Designing a nanobody against a DUF4352 domain-containing protein

The target is a DUF4352 domain-containing protein from Actinomycetota: MADGYSGPVRILDTNGILLTVGTVDLTPEEGGSWGGKLRVFDNTGVAGKALRVGLVIPDGPTVTAQLDPHSVDGEFAISEVFGVGPAPF

The starting nanobody, numbered sequentially along its chain: QVQLVESGGGSVQAGGSLRLSCAASGNVLRVVMMGWFRQGPGKEREGVASILVGGTVAYYTDSVKGRFTISQDNAKNTIYLQMNSLKPEDTAMYFCAGARELYPGVAPESDYDYWGRGTQVTVSS

The two are predicted to dock like this:
């Protein structure tokens, strides 16, 4: 599928330090933007926070995104992902 | 591909300790959960412990809580299983496994994508 990325991701702070690991579902949007959802275990350093992060895509680039908290689903916290710059796909 | 290689198995008397290691190589960024499974003689393979790669979240099956500790060294892409107060019932082939998805708890083997060849642990009375 050429339209997005779903799978594992490392989440970095603005200094490149690992915050946690999770999974994403990312898609392109009109106008060249991109975004989607990030899923991490609740009680991680990312859960429930609005953060600017790096997302490390396996076999791909590290991209920048803004995360906003969305919901909790069982033991997972869901954040919305708003991509910054070019999509990694 | 991801390759998983276990080591540290052996024979000990009941009450003894062993430390297992599992080194991951290849496309390790694809792995978000790692864990240990075991298969005793004539038994189905069962989950023992799991850990979030790069994090502190860990889970254990009830029969090993308080005796076994899973840990990791992220720089070496390696997880460990420290096994204390070993019992004859812990005798099994121990397997390292990795998953591409997040799973709370000690998930069934069908949820794991990558497997090592196993290392034997034998506990004599």
């Amino acid at each position: 599928m050429a339209d997005g990325y779903s799978g594992p991701v490392r989440i970095l702070d603005t200094n490149g330090i690992l915050l946690t690991v999770g999974t994403v579902d990312l898609t392109p949007e009109e106008g060249g933007s991109w975004g989607g959802k990030l899923r991490v275990f609740d009680n991680t350093g990312v859960a429930g926070k609005a953060l600017r992060v790096g997302l490390v895509i396996p076999d791909g680039p590290t991209v920048t995104a803004q995360l906003d908290p969305h919901s909790v689903d069982g033991e997972f916290a869901i954040s919305e992902v708003f991509g910054v710059g070019p999509a990694p796909f | 591909q991801v390759q998983l290689v276990e080591s540290g198995g052996g024979s000990v008397q009941a009450g003894g300790s062993l430390r297992l290691s599992c080194a991951a190589s290849g496309n390790v960024l694809r792995v978000v959960m790692m864990g240990w499974f075991r298969q005793g003689p004539g038994k189905e393979r069962e989950g023992v412990a799991s850990i979030l790669v790069g994090g502190t979240v860990a889970y254990y099956t009830d029969s090993v809580k308080g005796r076994f500790t899973i840990s990791q060294d992220n720089a070496k892409n390696t997880i460990y299983l420290q096994m204390n107060s070993l019992k004859p019932e812990d005798t099994a082939m121990y397997f390292c496994a990795g998953a591409r998805e997040l799973y709370p708890g000690v998930a069934p083997e069908s949820d794991y994508d990558y497997w090592g060849r196993g290392t034997q642990v034998t506990v004599s009375s």

All structures here are computed, and every effect on binding is inferred from those models rather than measured.

Design 1. In the binder's CDR1, L29 rests against the target's R10 and P58, and its backbone hydrogen-bonds to R10. Does L29->F reduce the binder's hold on the target? Prediction: Yes, the hold is greatly reduced. The model no longer places the binder reliably, so its new contacts are unknown. A broad, rigid ring may not fit where leucine does. The starting nanobody remains the working design.

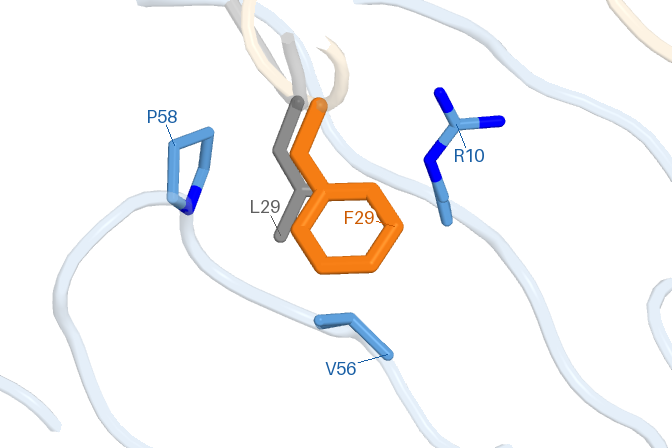
L29->F beside the target's R10, V56 and P58, with the old side chain gray, the new one orange and target residues blue. Each close-up shows one of several predicted models, with close polar atoms joined by dashes; the discussion ignores those that don't recur across predictions.

Design 2. V31, also in CDR1, makes a backbone hydrogen bond to the target's R10. Does V31->W weaken binding? Prediction: Yes, it does. Tryptophan only grazes the target's P8 and R10, the hydrogen bond disappears, and the binder's L102 loses contact with the target's G22. The bulky ring probably nudges the binder out of position. The substitution is dropped.

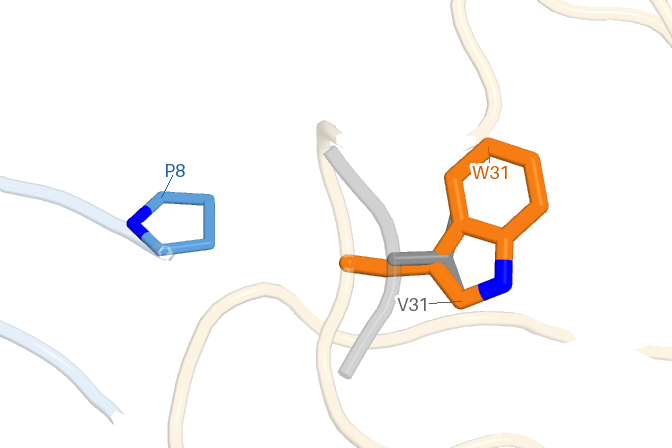
V31->W with the target's P8.

Design 3. L102 in CDR3 nestles among the target's G22, V40, F41 and F76. How does L102->F change binding? Prediction: It erodes binding severely. No dependable binding arrangement emerges. Phenylalanine is hydrophobic like leucine, so the likely problem is shape, with too little room for a ring among these residues. L102 stays.

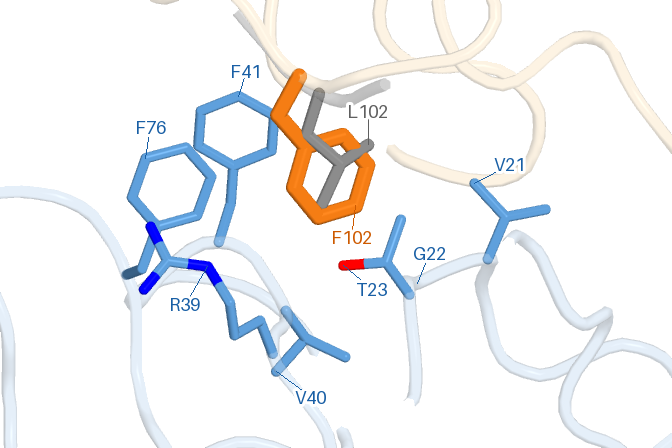
L102->F among the target's V21, G22, T23, R39, V40, F41 and F76.

Design 4. CDR1's L29 lies against the target's R10 and P58, with a backbone hydrogen bond to R10. Does the L29->R variant retain, exceed or fall short of the working design's binding? Prediction: It falls short. The binder's placement is again uncertain. Arginine would bring a positive charge near R10, and taken with the phenylalanine result, this suggests that the site prefers a compact, nonpolar side chain. L29 stays.

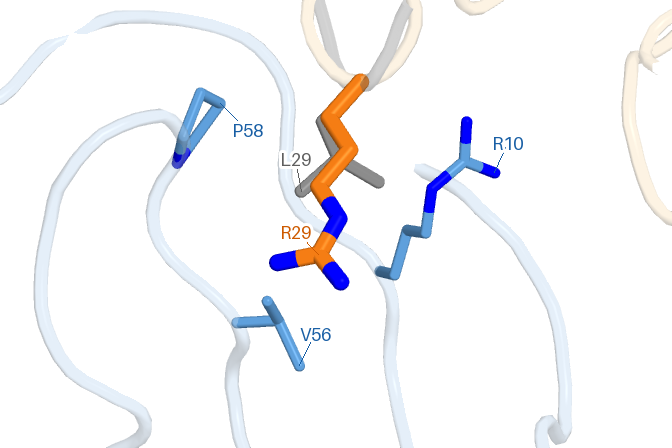
L29->R with the target's R10, V56 and P58.

Design 5. N27 in CDR1 makes only glancing contact with the target's D59. Does N27->Q make the binder stickier? Prediction: No, it is about equally sticky. The longer glutamine reaches D59 and hydrogen-bonds to it. Such a bond may add little if it merely replaces bonds both groups could make with water. The working design is unchanged.

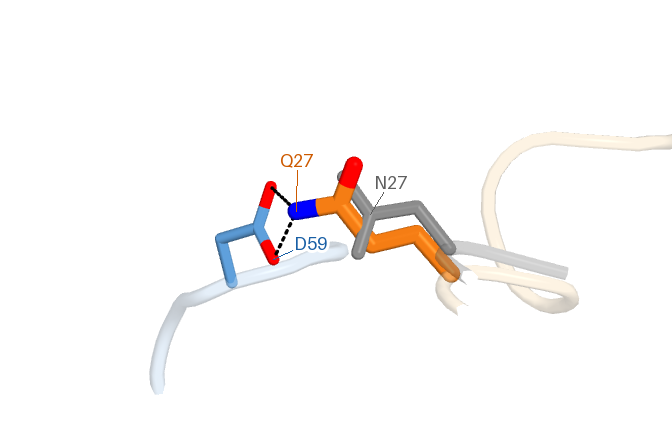
N27->Q with the target's D59.

Design 6. Y103 in CDR3 just brushes the target's F41. Does Y103->M loosen the binder's hold? Prediction: No, the hold is essentially unaffected. Methionine touches F41 just as lightly. Although this position adjoins the closely fitted L102, its aromatic ring and hydroxyl seem to contribute little to the interface. The working design keeps Y103.

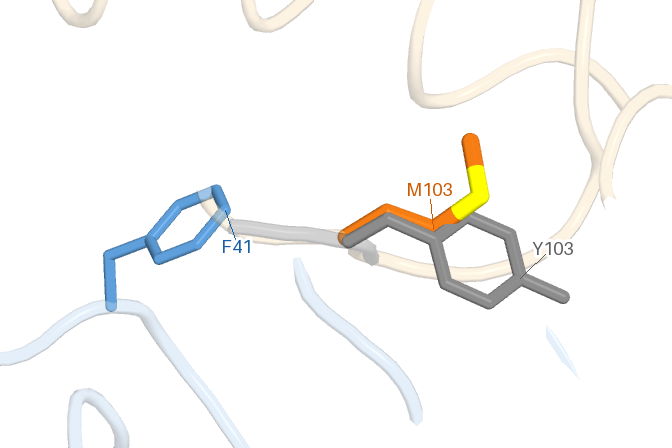
Y103->M with the target's F41.

Design 7. CDR1's V31 meets the target through its backbone hydrogen bond to R10. Does V31->Q weaken binding? Prediction: No, binding looks unaffected. Glutamine preserves the same bond. Because the backbone makes this contact, a nonpolar side chain can apparently give way to a polar one, provided it does not disturb the loop as tryptophan seems to. V31 stays.

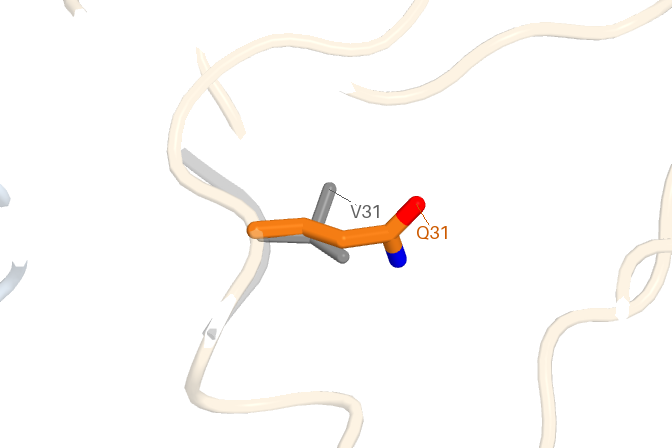
V31->Q, with no target residue near enough to be drawn.

Design 8. V32 in CDR1 sits against the target's P8 and V21. How does V32->L change binding? Prediction: It boosts binding. Leucine keeps those contacts and also reaches the target's G22. The binder's R30 settles against the target's P58, and its L52 against V21, although V31 loses its backbone bond to R10. The extra carbon probably fills spare room on this nonpolar surface, where glycine has no side chain in the way. This becomes the working design.

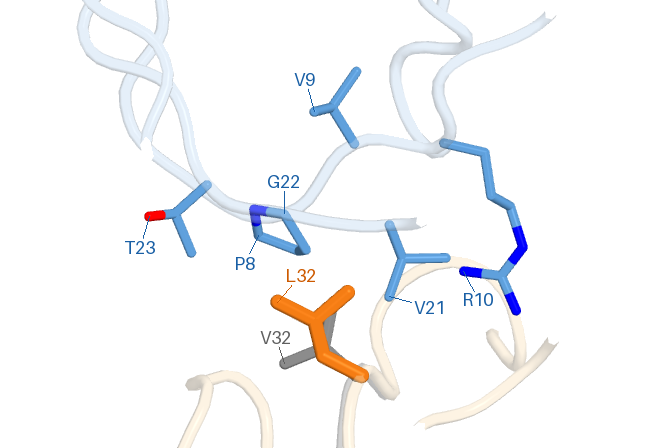
V32->L among the target's P8, V9, R10, V21, G22 and T23.

Design 9. L52 in CDR2 now contacts the target's V21 and F41. Does the L52->R variant retain, exceed or fall short of the working design's binding? Prediction: It falls short. Arginine keeps both contacts and adds a hydrogen bond to the target's T20, while the binder's V53 moves against V21. However, the binder's L29 loses its backbone bond to R10. That loss, or the cost of placing a charge by a hydrophobic patch, may outweigh the gains. L52 stays.

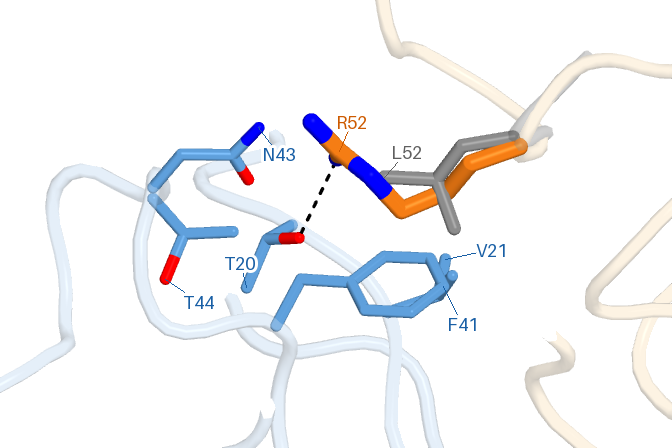
L52->R with the target's T20, V21, F41, N43 and T44.

Design 10. In the working design, E101 of CDR3 forms a salt bridge with the target's R39. Does E101->Y make the binder stickier? Prediction: No, it is less sticky. Tyrosine gives up the bridge and only skims the target's T23. The binder's V57 gains contact with F41, but this apparently cannot make up for removing the negative partner of R39. E101 stays.

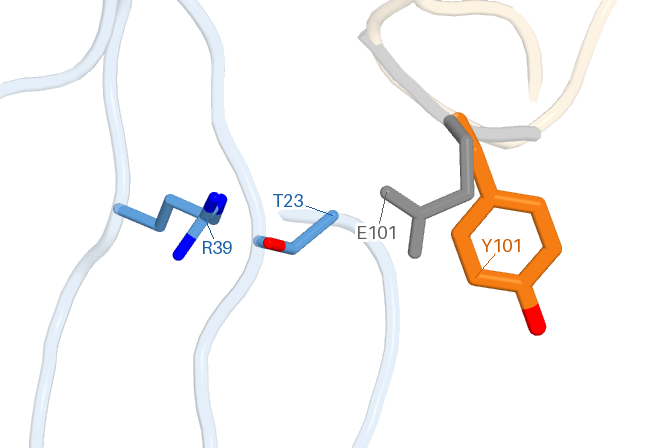
E101->Y with the target's T23 and R39.

Design 11. P104 in CDR3 leans on the target's F41 and E75. Does P104->S reduce the binder's hold? Prediction: No, the hold becomes firmer. Serine itself has only faint contact with F41, E75 and F76, and the gains appear elsewhere. The binder's V31 and Y59 recover their hydrogen bonds to R10 and E75 respectively, and its V57 rests on F41. Replacing the rigid proline may let the neighboring loops settle more closely. The working design now carries V32->L and P104->S.

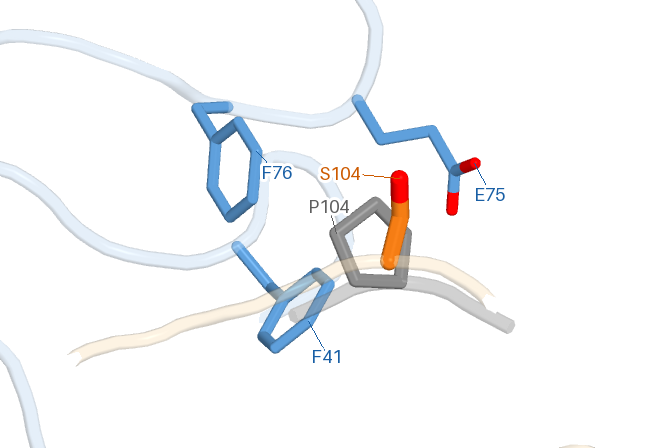
P104->S with the target's F41, E75 and F76.

Design 12. Y59 in CDR2 lies against the target's F41 and hydrogen-bonds to its E75. Does Y59->N weaken binding? Prediction: Yes, it does. Asparagine makes no lasting contact with the target. It can form hydrogen bonds, but is probably too short to reach E75, and it has no ring to set against F41. Y59 stays.

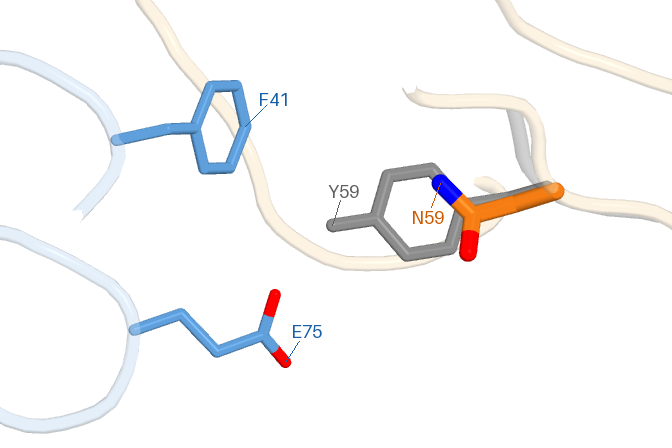
Y59->N with the target's F41 and E75.

Design 13. R100 in CDR3 lightly touches the target's P8 and T23. How does R100->I change binding? Prediction: It leaves binding about as it is. Isoleucine makes the same marginal contacts. Exchanging a long, charged side chain for a short, hydrophobic one to so little effect suggests that this position is peripheral. The working design keeps R100.

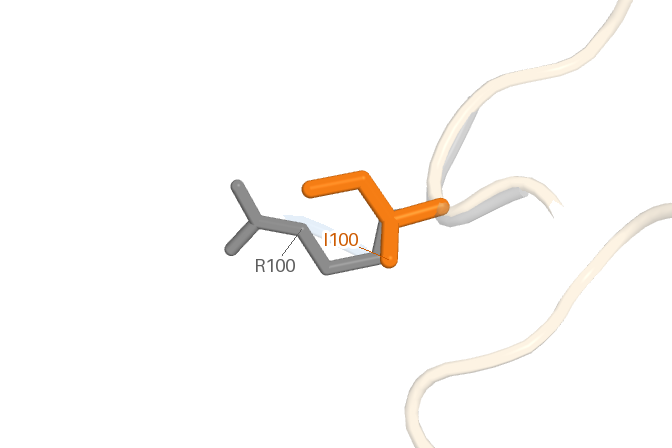
R100->I, with no target residue close enough to appear.

Design 14. V53 in CDR2 grazes the target's R10 and V21. Does the V53->R variant retain, exceed or fall short of the working design's binding? Prediction: It falls far short. The new arginine puts its positive charge near that of R10, and the binder's L29 and V31 both lose their backbone bonds to that residue. Repulsion probably pushes R10 away from CDR1, so even a position with little contact can do considerable harm. V53 stays.

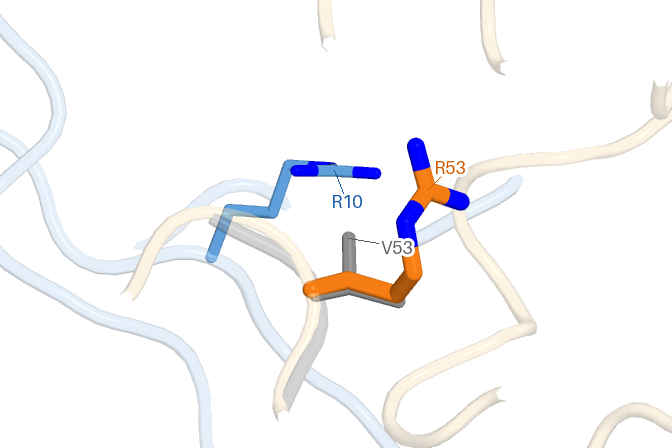
V53->R with the target's R10.

Design 15. In the working design, V31 of CDR1 bonds through its backbone to the target's R10. Does V31->I make the binder stickier? Prediction: No, it is about equally sticky. Isoleucine keeps the hydrogen bond and finds no new contact. As with glutamine, a moderately larger side chain seems to be tolerated without adding anything, and only the bulky tryptophan disrupts the bond. V31 stays.

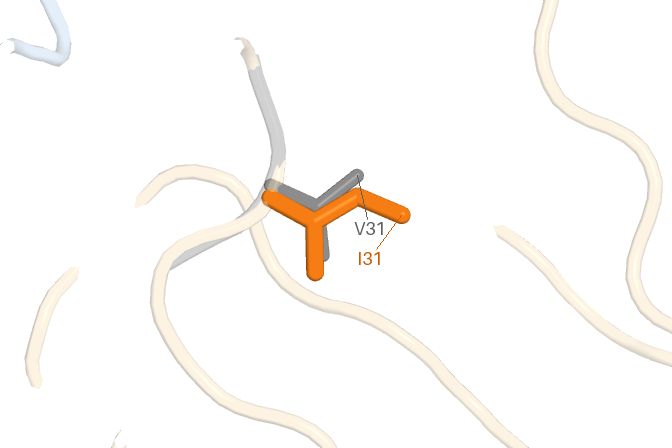
V31->I, with no target residue within drawing range.

Design 16. R30 in CDR1 rests on the target's P58 and forms a salt bridge with its D59. Does R30->P reduce the binder's hold? Prediction: No, the hold becomes much firmer. Proline gives up the bridge but fits against both P8 and P58 of the target. The binder's N27 now hydrogen-bonds to D59, and its L29 reaches the target's V56. Proline may fix CDR1 in a shape that suits this surface, with closer nonpolar contact more than repaying the lost charge pair. R30->P joins V32->L and P104->S in the working design.

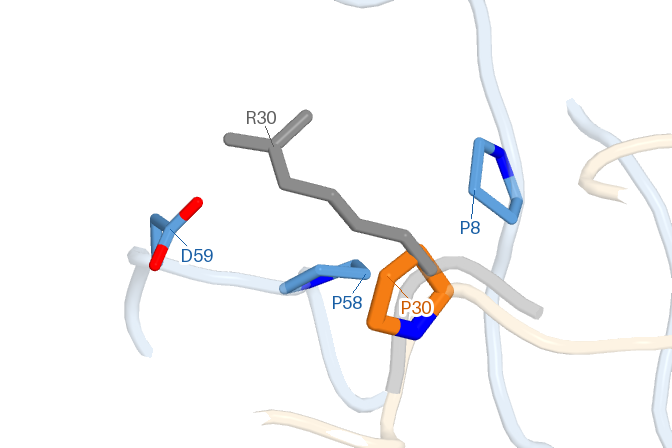
R30->P with the target's P8, P58 and D59.

Design 17. M33 in CDR1 presses against the target's F41. Does M33->W weaken binding? Prediction: Yes, and by a large margin. Tryptophan still contacts F41, but the binder's Y59 no longer does. The large ring may crowd the side chains gathered there, whereas slender methionine can bend around them, though the contacts alone do not explain so large a drop. M33 stays.

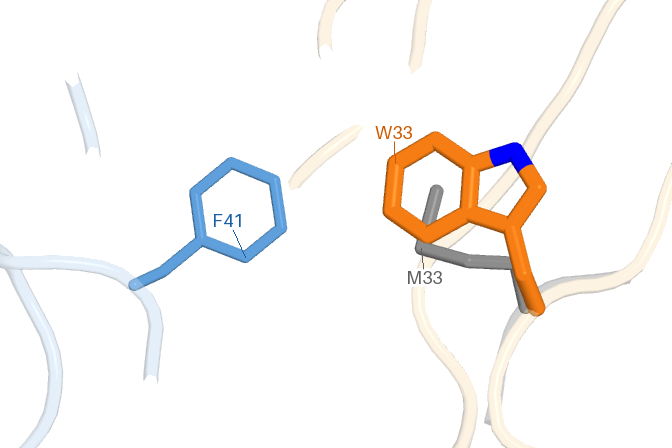
M33->W with the target's F41.

Design 18. CDR2's L52 spans the target's V21 and F41. How does L52->P change binding? Prediction: It erodes binding. Proline keeps contact with F41 but leaves V21, which the binder's V53 takes up. Elsewhere, the binder's P30 parts from P8, V57 from F41, and L102 from G22. Losses across the CDRs suggest that the shorter, backbone-restricting proline alters how the whole binder sits. L52 stays.

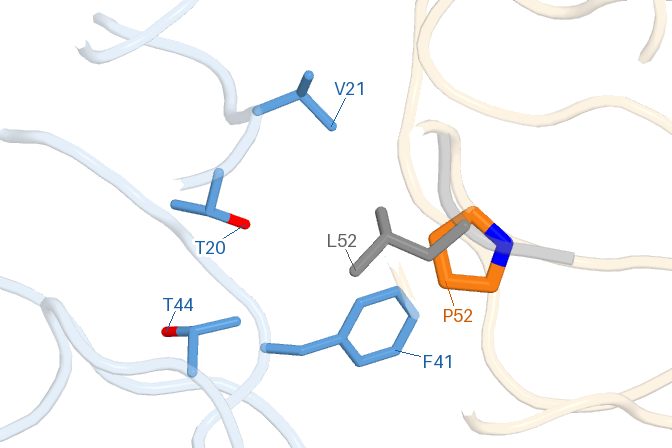
L52->P with the target's T20, V21, F41 and T44.

Design 19. V57 in CDR2 rests against the target's F41. Does the V57->L variant retain, exceed or fall short of the working design's binding? Prediction: It retains it. Leucine also contacts F41, while the binder's Y59 loses its own contact with that ring. The larger side chain may simply trade one contact for another. The working design keeps V57.

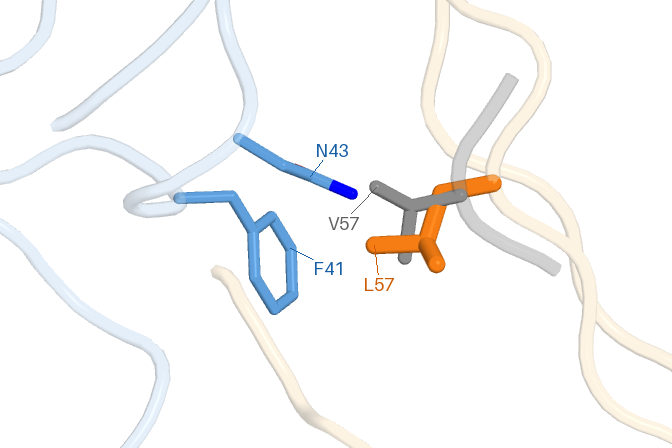
V57->L with the target's F41 and N43.

The best design overall is design 16, which carries R30->P, V32->L and P104->S. It has a confidently modelled interface and is predicted to bind far better than the starting nanobody.

Its sequence is: QVQLVESGGGSVQAGGSLRLSCAASGNVLPVLMMGWFRQGPGKEREGVASILVGGTVAYYTDSVKGRFTISQDNAKNTIYLQMNSLKPEDTAMYFCAGARELYSGVAPESDYDYWGRGTQVTVSS

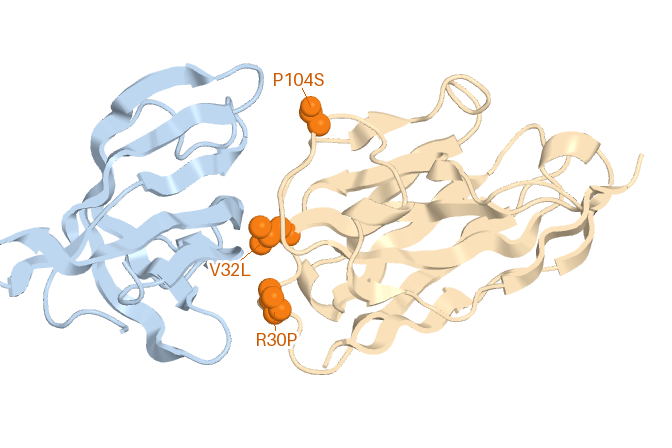
The whole final complex, with the target pale blue, the binder pale orange and the side chains that differ from the start as orange spheres.

What does this target want from a binder? The predictions favor closely fitted nonpolar side chains on two adjoining areas. On one, the binder's L29, P30 and L32 cover the target's P8, R10, V21, G22, V56 and P58. On the other, the binder's M33, L52, V57, Y59 and L102 surround the target's F41, with L102 also reaching G22, V40 and F76. Leucine is the preferred residue among those tried at binder positions 29, 32, 52 and 102, as are proline at 30 and flexible methionine at 33. Position 57 accepts valine or leucine, and serine does better than proline at 104.

Among polar contacts, the predictions favor a negative charge at binder position 101 for the target's R39, and tyrosine at 59 to reach E75. They also favor leaving the target's R10 free to bond with the CDR1 backbone, which it does through V28 in the final model. The salt bridge to the target's D59 appears dispensable, and binder positions 27, 31, 100 and 103 tolerate some change without gain.

The predictions argue against large rings at binder positions 29, 31, 33 and 102, against arginine at 29 or 53 near the target's R10, and against arginine or proline at 52.